Mutating an antibody Fv against a YbjN domain-containing protein

A phenylalanine, followed in its loop by two aspartates, marks this site on a YbjN domain-containing protein from Oxalobacteraceae. Beside it lie strands and a tyrosine-bearing loop. All structures and outcomes here are predictions from a structural model, unverified by experiment.

Target: MDANLFTQSETNGLQMRDVSLFDDGSGGSCTLHVQTSPFQAQVVFFFDDPSLSAFVEQLKGLENTLEGQARLGNTYEDPYIRFVGNGMGHVIVDGVLQVSGDHMQRLEFEFRTDQTALGPFIQGLLEVAESNKL

Starting Fv: VH: QVQLQQSGPELVRPGASVKMSCKASGYTITKSKMHWVKQRPGQALEWIGMIIPKHDIITLNQKFRGKATLNVDKSSNTAYMQLSSLTSEDSAVYYCARLGSYSAYWGQGTTLTVSS VL: DIQMTQSPASLSASVGETVTITCRASENLKKGVTWYQQKQGKSPQLLVYNTNNLAEGVPSRFSGSGSGTQFSLKINSLQPEDFGGYFCQHKRRFPLTFGGGTKLEVK

Computed backbone of the complex, before any changes:
């Protein structure tokens, strides 16, 4: 199951692909695609802080008020994605992607989106959360 | 009935390597994470590391980098840990464990004795 | 690394007594603490998860409490099967660490 954030610019976006939750409640994983012109990245993203349901509730609040934030990350590592409202009709998406190994790769990114992109993204995450509760 | 069945005791000489197994039943290992833990007699448990089998992502305690290697065989539903350059400090019981938010399942342990 | 300081290291008590074991973390634990029981020669068994939730099959005489950096495991009215080892664990960040353990012995 996927959750897609497509911005009006079409050169910026964020997609969580093949989202799955571990059966023991210890978080989830996906393939995270980020496009933030002129860069793009694809990494495996492990997330456990907060729960996916809590992140979705933060996003719903942000969509309704355009204030506050929603952050999804990993308790143990630096990578995260974050949505921040400014109360002025804009939402900033930012985060850190990182791959460790023989050579470390790291991307810090930021791009603007608006509330019209949040609805479809939230709906995709809701479907993931609901299917894994069963 | 989640069960983790570990391989039997090992008696090895210093400088050798050993590979231990942890066979999971009652669930598919790609739907969870697998942890490895060391316990020397009379000492606290020590976390070695974790593997996420779905993505082959390994996180090791820095103390065990160069010592421990974690792998899985998805087709046999089995996790493996290899320890290299063995010394007497490696003599311990080693556990595999599935450590969830609501549950924990531990293997029975593999006793490793490193003796000259 | 997060350090888990567990006390006491050993404790002698009689059947029917109430005992409390404590665990102090070197920083705030967002996901609380996990408690395990380990009998001699056996693998650990889960008692309490997320600070105060009893694992399935754990008797109600066990209880966990605490927040932030201070956590406790309480055993009311000790039974013969309760003697053994106990230790805490955090899941806040890597490396995962465990308390040094408490050996609960019959007096």
């Amino acid at each position: 199951m996927d959750a897609n954030l497509f911005t009006q610019s079409e050169t910026n976006g964020l997609q969580m692909r093949d989202v799955s939750l571990f059966d023991d409640g210890s978080g989830g994983s996906c393939t995270l695609h980020v496009q933030t012109s002129p860069f793009q990245a694809q990494v495996v993203f492990f997330f456990d802080d907060p729960s996916l349901s809590a992140f979705v509730e933060q996003l719903k609040g942000l969509e309704n008020t355009l204030e506050g934030q929603a952050r999804l990350g990993n308790t143990y590592e630096d990578p995260y994605i974050r949505f921040v409202g400014n109360g002025m009709g804009h939402v900033i998406v930012d985060g850190v992607l990182q791959v460790s190994g023989d050579h470390m790769q790291r991307l810090e990114f930021e791009f603007r989106t608006d509330q019209t992109a949040l609805g479809p993204f939230i709906q995709g995450l809701l479907e993931v959360a609901e299917s894994n509760k069963l | 009935q989640v069960q983790l069945q570990q391989s039997g005791p090992e008696l090895v000489r210093p400088g050798a390597s050993v590979k231990m197994s942890c066979k999971a039943s009652g669930y598919t290992i790609t739907k969870s994470k697998m942890h490895w833990v060391k316990q020397r007699p009379g000492q606290a448990l020590e976390w070695i590391g974790m593997i996420i089998p779905k993505h082959d992502i390994i996180t090791l305690n820095q103390k065990f980098r160069g010592k421990a290697t974690l792998n899985v065989d998805k087709s046999s539903n089995t996790a493996y840990m290899q320890l290299s350059s063995l010394t007497s400090e490696d003599s311990a019981v080693y556990y595999c464990a599935r450590l969830g938010s609501y549950s924990a399942y531990w293997g029975q342990g593999t006793t490793l004795t490193v003796s000259s | 690394d997060i350090q888990m300081t567990q006390s006491p290291a050993s404790l002698s008590a009689s059947v029917g007594e109430t005992v409390t074991i404590t665990c102090r973390a070197s920083e705030n634990l967002k996901k609380g603490v996990t408690w395990y029981q380990q009998k001699q020669g056996k693998s650990p068994q889960l008692l309490v998860y997320n600070t105060n939730n009893l694992a399935e099959g754990v008797p109600s005489r066990f209880s966990g409490s605490g927040s932030g950096t201070q956590f406790s495991l309480k055993i009311n009215s000790l039974q013969p099967e309760d003697f053994g080892g106990y230790f805490c664990q955090h899941k806040r960040r890597f490396p995962l660490t465990f308390g040094g353990g408490t050996k609960l012995e019959v007096k």

Each candidate was compared with the template, the best design up to that point. Antibody residues carry a VH or VL label and are numbered sequentially along each chain; unlabelled residues belong to the target.

1. The first candidate combined VH K33R+I52L. In CDR-H1, VH K33 lay against F22 and hydrogen-bonded to the S26 backbone; in CDR-H2, VH I52 touched F22 and F46. With these mutations, predicted affinity fell. No reliable pose emerged. Both changes preserved chemical class, so shape may matter around these aromatic rings, though neither was tested alone.

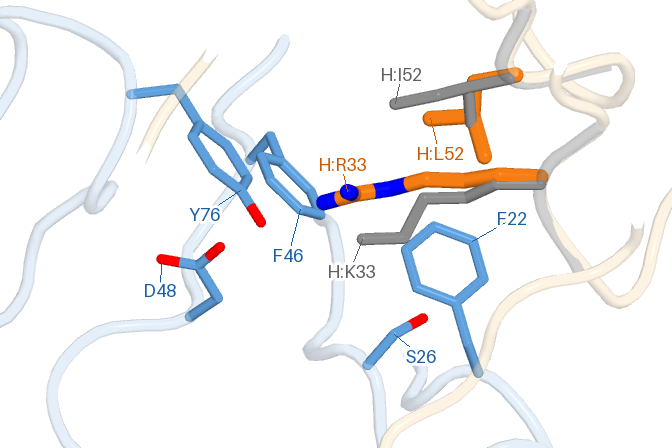
VH K33R+I52L overlaid on the template's pose near F22, S26 and F46, with old side chains gray, new ones orange and target residues blue. Only one of the repeated predictions is pictured each time, with dashes for its possible hydrogen bonds; a bond that most other predictions lack is treated as absent in the text.

2. Next came VH K31E+G100Q. VH K31 rested on D23, their backbones hydrogen-bonded, while VH G100 in CDR-H3 grazed D24. The variant was dropped, being predicted to bind far worse. It could not be placed confidently. Glutamate might be repelled by the acidic loop, or glutamine might be too long for its position.

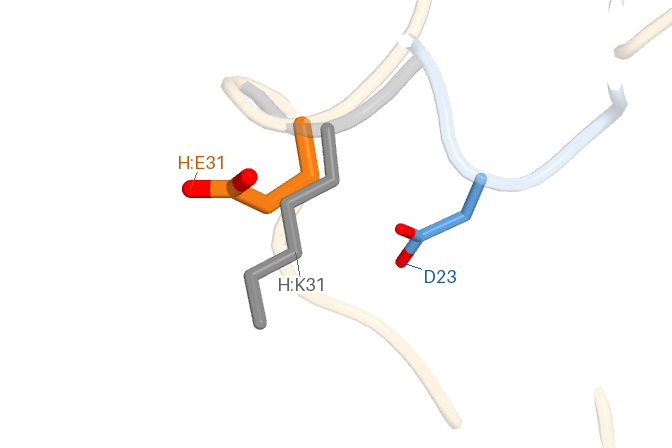
VH K31E beside D23, overlaid on the template's pose.

3. VH G100R changed only the glycine that brushed D24. With it, predicted binding weakened sharply. The pose was uncertain, although a positive charge would seem to suit nearby aspartates. A long side chain may simply not fit here, which could also explain the glutamine candidate.

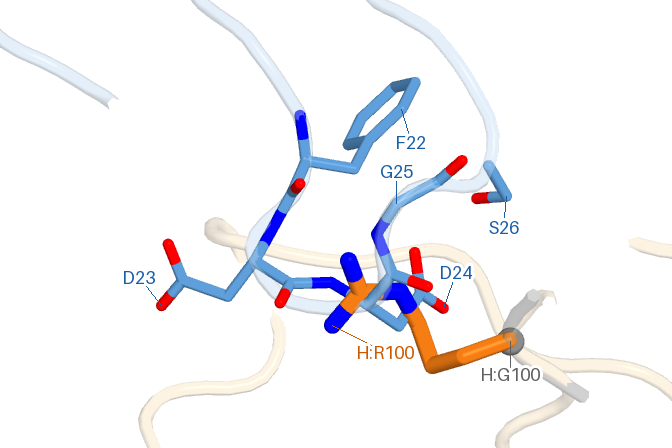
VH G100R overlaid on the template's pose beside the loop from F22 to S26.

4. VH H55T+S101K altered two loops. VH H55 hydrogen-bonded to S29 and leaned on S29 and V44; VH S101 hydrogen-bonded to the D24 and G25 backbones and lay against G25. Of template and variant, the better predicted binder was the template. The variant had no dependable pose. Threonine may cover the strands too poorly, but the lysine could equally be responsible.

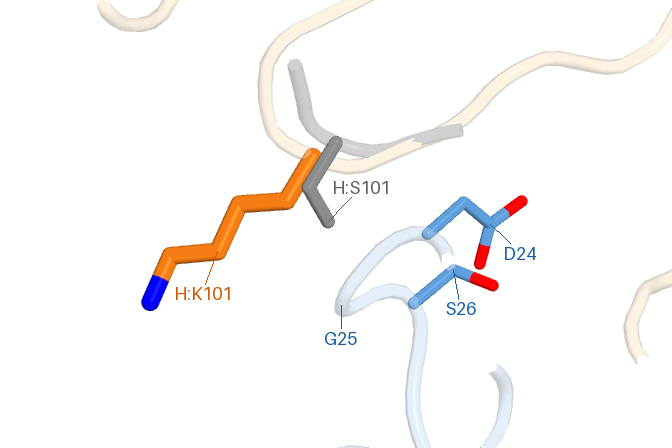
VH S101K with D24, G25 and S26.

5. VH H55D + VL L96V replaced the same histidine over S29 and V44, along with a CDR-L3 leucine that skimmed Y76. The predicted result was a large setback. No trustworthy pose was found. Aspartate would plausibly be unwelcome beside hydrophobic V44 and near acidic D18, though this pair could not separate the mutations.

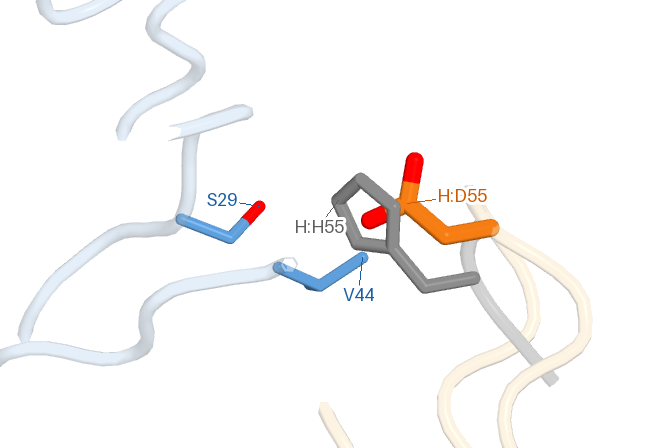
VH H55D with S29 and V44.

6. VL K91R+R93F modified CDR-L3, where VL K91 just reached T75 and VL R93 rested against Y76. Computed affinity fell. Both new residues only brushed T75 and Y76, while VH K54 lost its salt bridge to D18 and VH Y102 left G25. The phenylalanine found no firm aromatic contact, and the distant losses suggested a subtly disturbed fit.

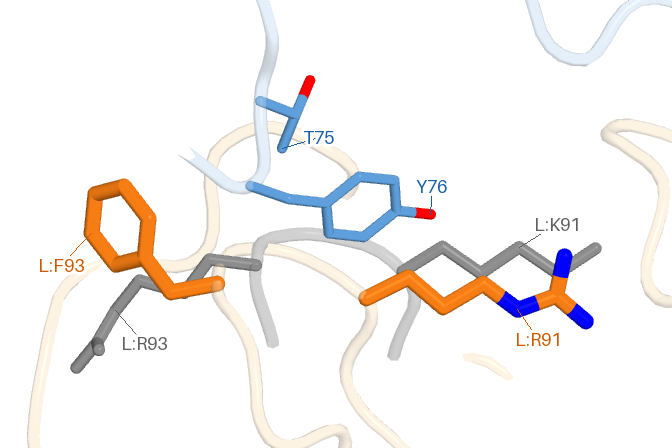
VL K91R+R93F with T75 and Y76.

7. VH I57Y + VL R92Y introduced two tyrosines. VH I57 had touched V44, and VL R92 had only grazed T75 and Y76. This variant was predicted to bind better and became the template. VH Y57 kept the V44 contact, while VL Y92 settled against T75 and Y76 and made a backbone hydrogen bond to T75. VH H55 also reached C30, and VL F94 moved from Y76 to F46. Fuller packing on the tyrosine loop may have helped, but the credit belongs to the pair.

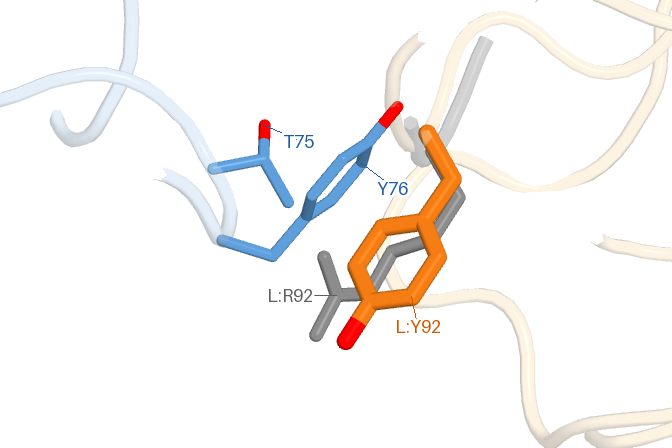
VL R92Y with T75 and Y76.

8. VH S101N + VL K30E changed the serine bonded to the D24 and G25 backbones and a CDR-L1 lysine that skimmed T75. Predicted binding held steady, so the template stayed. Asparagine reproduced the serine's contacts, the glutamate made no lasting contact, and VL R93 slipped off Y76. The hydrogen bond to D24 used main-chain atoms, which probably made the side chain easy to exchange.

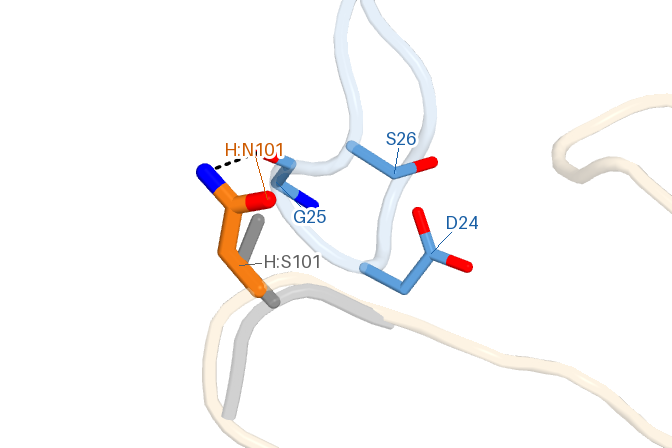
VH S101N with D24, G25 and S26.

9. In VH S32T + VL F94M, the original serine hydrogen-bonded to D24 and the phenylalanine lay on F46. Neither variant nor template was the better predicted binder, and the template was retained. Threonine touched D24 without the hydrogen bond, and methionine lay on Y76, which VL R93 left. These exchanges may have roughly balanced.

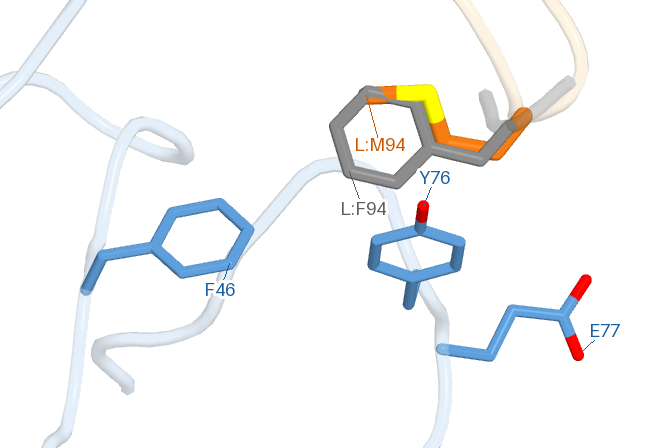
VL F94M with F46, Y76 and E77.

10. VH K54R + VL K91E followed. VH K54 formed a salt bridge with D18 and hydrogen-bonded to its backbone and to S20; VL K91 had no stable contact. The pair was a predicted improvement and was carried forward. Arginine kept the salt bridge and lay against S20. VH H55 gained hydrogen bonds to the D18 side chain and backbone, and VH I52 reached S29, while the VH K33 bond to S26 and the VL R93 contact with Y76 disappeared. The richer network around D18 was a plausible cause. VL E91 made no steady contact, but removing a positive charge there could have acted indirectly.

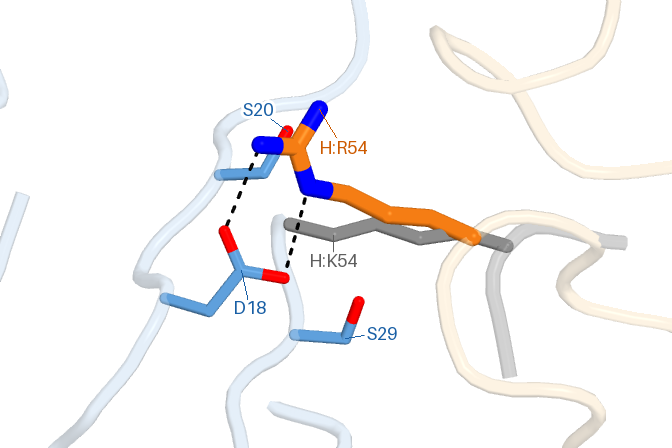
VH K54R with D18, S20 and S29.

11. VH Y57N + VL F94Y changed the aromatic residues resting on V44 and F46, respectively. Modelled affinity fell. Both replacements kept those contacts; VH K33 regained its bond to S26, and VH S32 lost its bond to D24. The contacts explained little, although both mutations added polarity against hydrophobic strand residues.

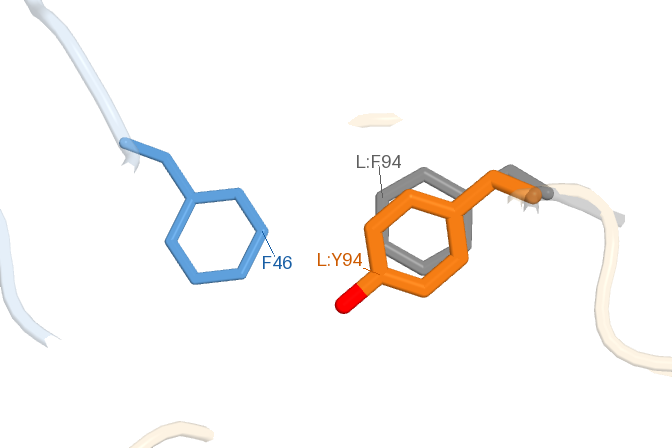
VL F94Y with F46.

12. VH S101L put leucine in place of the serine bonded to the D24 and G25 backbones. The prediction showed no gain and no loss, leaving the template unchanged. Leucine kept the main-chain bond to D24 and still touched G25, but lost the hydrogen bond to it. That bond therefore appeared dispensable.

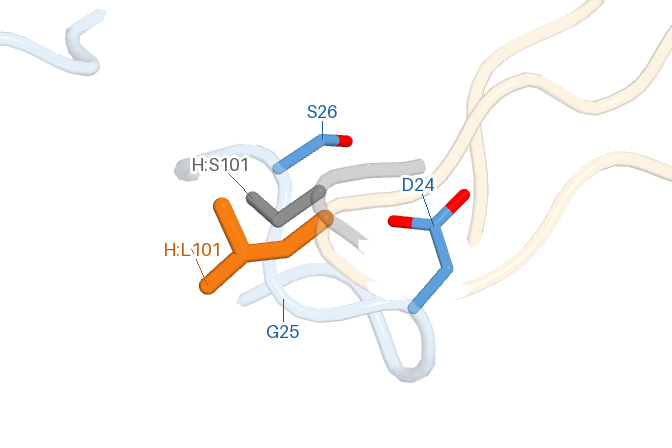
VH S101L with D24, G25 and S26.

13. VH I52M replaced the isoleucine now seated against F22, S29 and F46. Predicted binding weakened. Methionine reached both rings but not S29, and VL F94 came off F46, although VH R98 gained contact with D24. Compact, beta-branched isoleucine probably filled this space better than a flexible chain, consistent with the earlier leucine candidate.

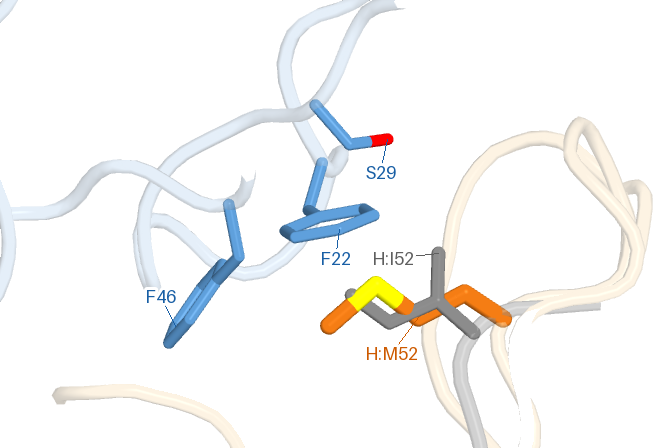
VH I52M with F22, S29 and F46.

14. VL L96V was now tried alone, at a leucine with no stable target contact in this template. Neither design came out ahead in predicted binding, so leucine stayed. Valine also remained clear of the target, while VL R93 returned to Y76. This pointed to VH H55D as the likelier problem in candidate 5, although the template had since changed.

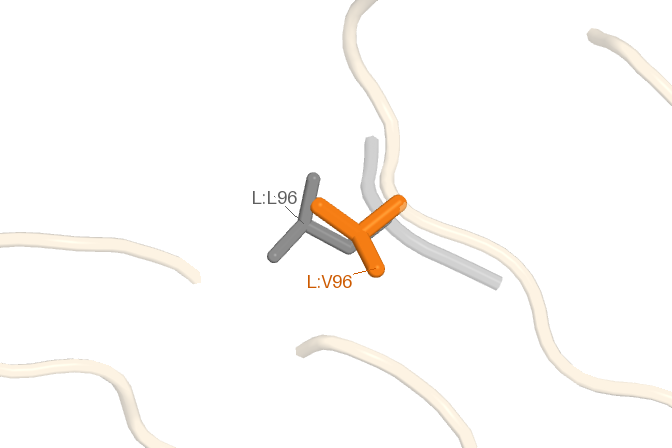
VL L96V, with no target residue close enough to be drawn.

15. VH I52P + VL K31R altered the isoleucine against F22, S29 and F46 and a CDR-L1 lysine salt-bridged to D48. The computed outcome was a large setback. The complex had no reliable pose. Arginine preserved the charge, whereas proline restricts the backbone and may have distorted CDR-H2, making it the likelier but unproven cause.

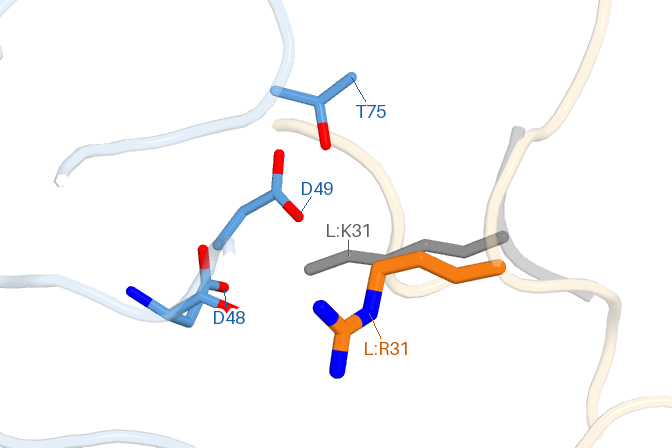
VL K31R overlaid on the template's pose near D48, D49 and T75.

16. VH H55I+Y57L made CDR-H2 more aliphatic. VH H55 hydrogen-bonded to D18 and S29 and touched S29, C30 and V44; VH Y57 touched V44. Predicted affinity held steady, and the template stayed. Isoleucine covered S29 and V44 without hydrogen bonds, and leucine only brushed V44 and F46. VH M50 reached F46, and VH K33 and VH R54 bonded to the S26 and D18 backbones, respectively, while VH I52 left S29 and VL Y92 left T75. Hydrophobic packing and help from neighbours may have offset the histidine's lost bonds.

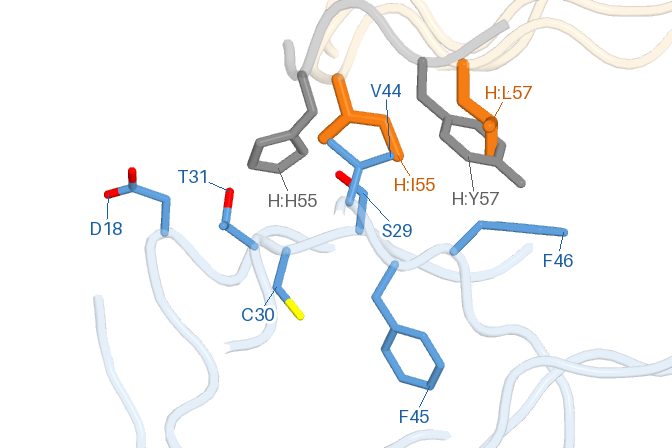
VH H55I+Y57L with D18, S29, C30, V44 and F46.

17. VH G100V returned to the glycine, which now grazed D24 and S26. The variant was predicted to bind better and was kept. Valine rested against D24 and the pose shifted: VH M50 and VH Y57 reached F46, and the tyrosine hydrogen-bonded to E77. VH S32 lost its bond to D24, VH K33 its bond to S26, and VH R98 its salt bridge to D24. A short, branched side chain apparently found room where glutamine and arginine, on an earlier template, had not.

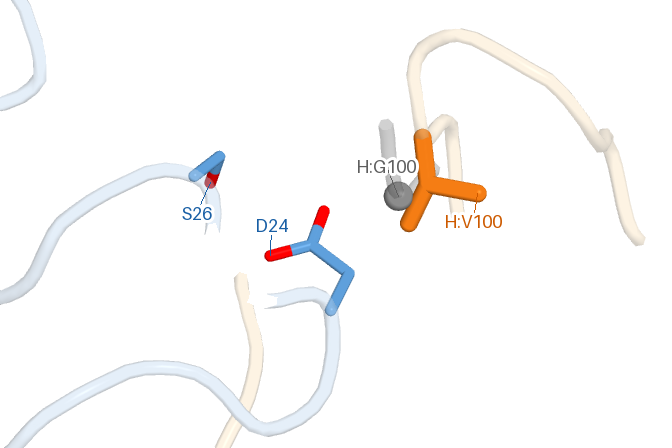
VH G100V with D24 and S26.

That candidate was the best overall. It carried VH K54R+I57Y+G100V and VL K91E+R92Y, had a confidently modelled interface, and was predicted to bind far better than the starting Fv.

Final Fv: VH: QVQLQQSGPELVRPGASVKMSCKASGYTITKSKMHWVKQRPGQALEWIGMIIPRHDYITLNQKFRGKATLNVDKSSNTAYMQLSSLTSEDSAVYYCARLVSYSAYWGQGTTLTVSS VL: DIQMTQSPASLSASVGETVTITCRASENLKKGVTWYQQKQGKSPQLLVYNTNNLAEGVPSRFSGSGSGTQFSLKINSLQPEDFGGYFCQHEYRFPLTFGGGTKLEVK

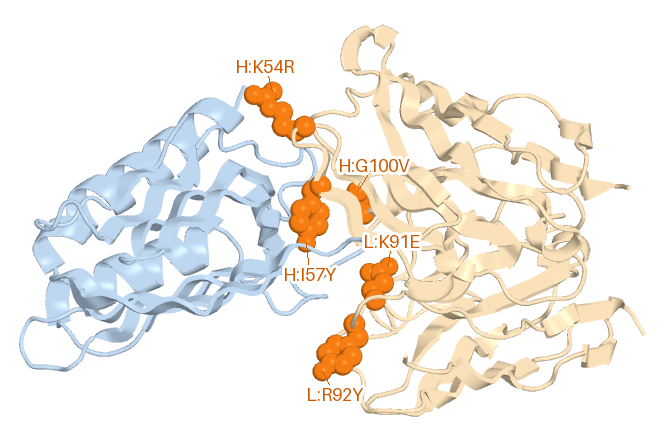
The final complex, with the target pale blue, the Fv pale orange and side chains that differ from the start as orange spheres.

The predictions favor a hydrophobic centre with polar contacts around it. F22 and F46 were best served by isoleucine at VH 52, supported by VH K33 and, on F46, VH M50. Beside them, arginine at VH 54 paired with D18, histidine at VH 55 bonded to D18 and S29, and tyrosine at VH 57 spanned V44, F46 and E77. Isoleucine and leucine together were tolerated at VH 55 and 57.

Along the acidic loop, the predictions favor a compact valine at VH 100 against D24, with VH K31 and VH R98 engaging D23. VH 101 accepted serine, asparagine or leucine. In the final pose, VL F94 and VL L96 covered Y76, whereas VL Y92 no longer made a clear contact.

The predictions argue against long side chains at VH 100 and against replacing VH I52. More tentatively, because these changes came in pairs, they disfavor acidic residues at VH 31 or 55 and added polarity against V44 and F46.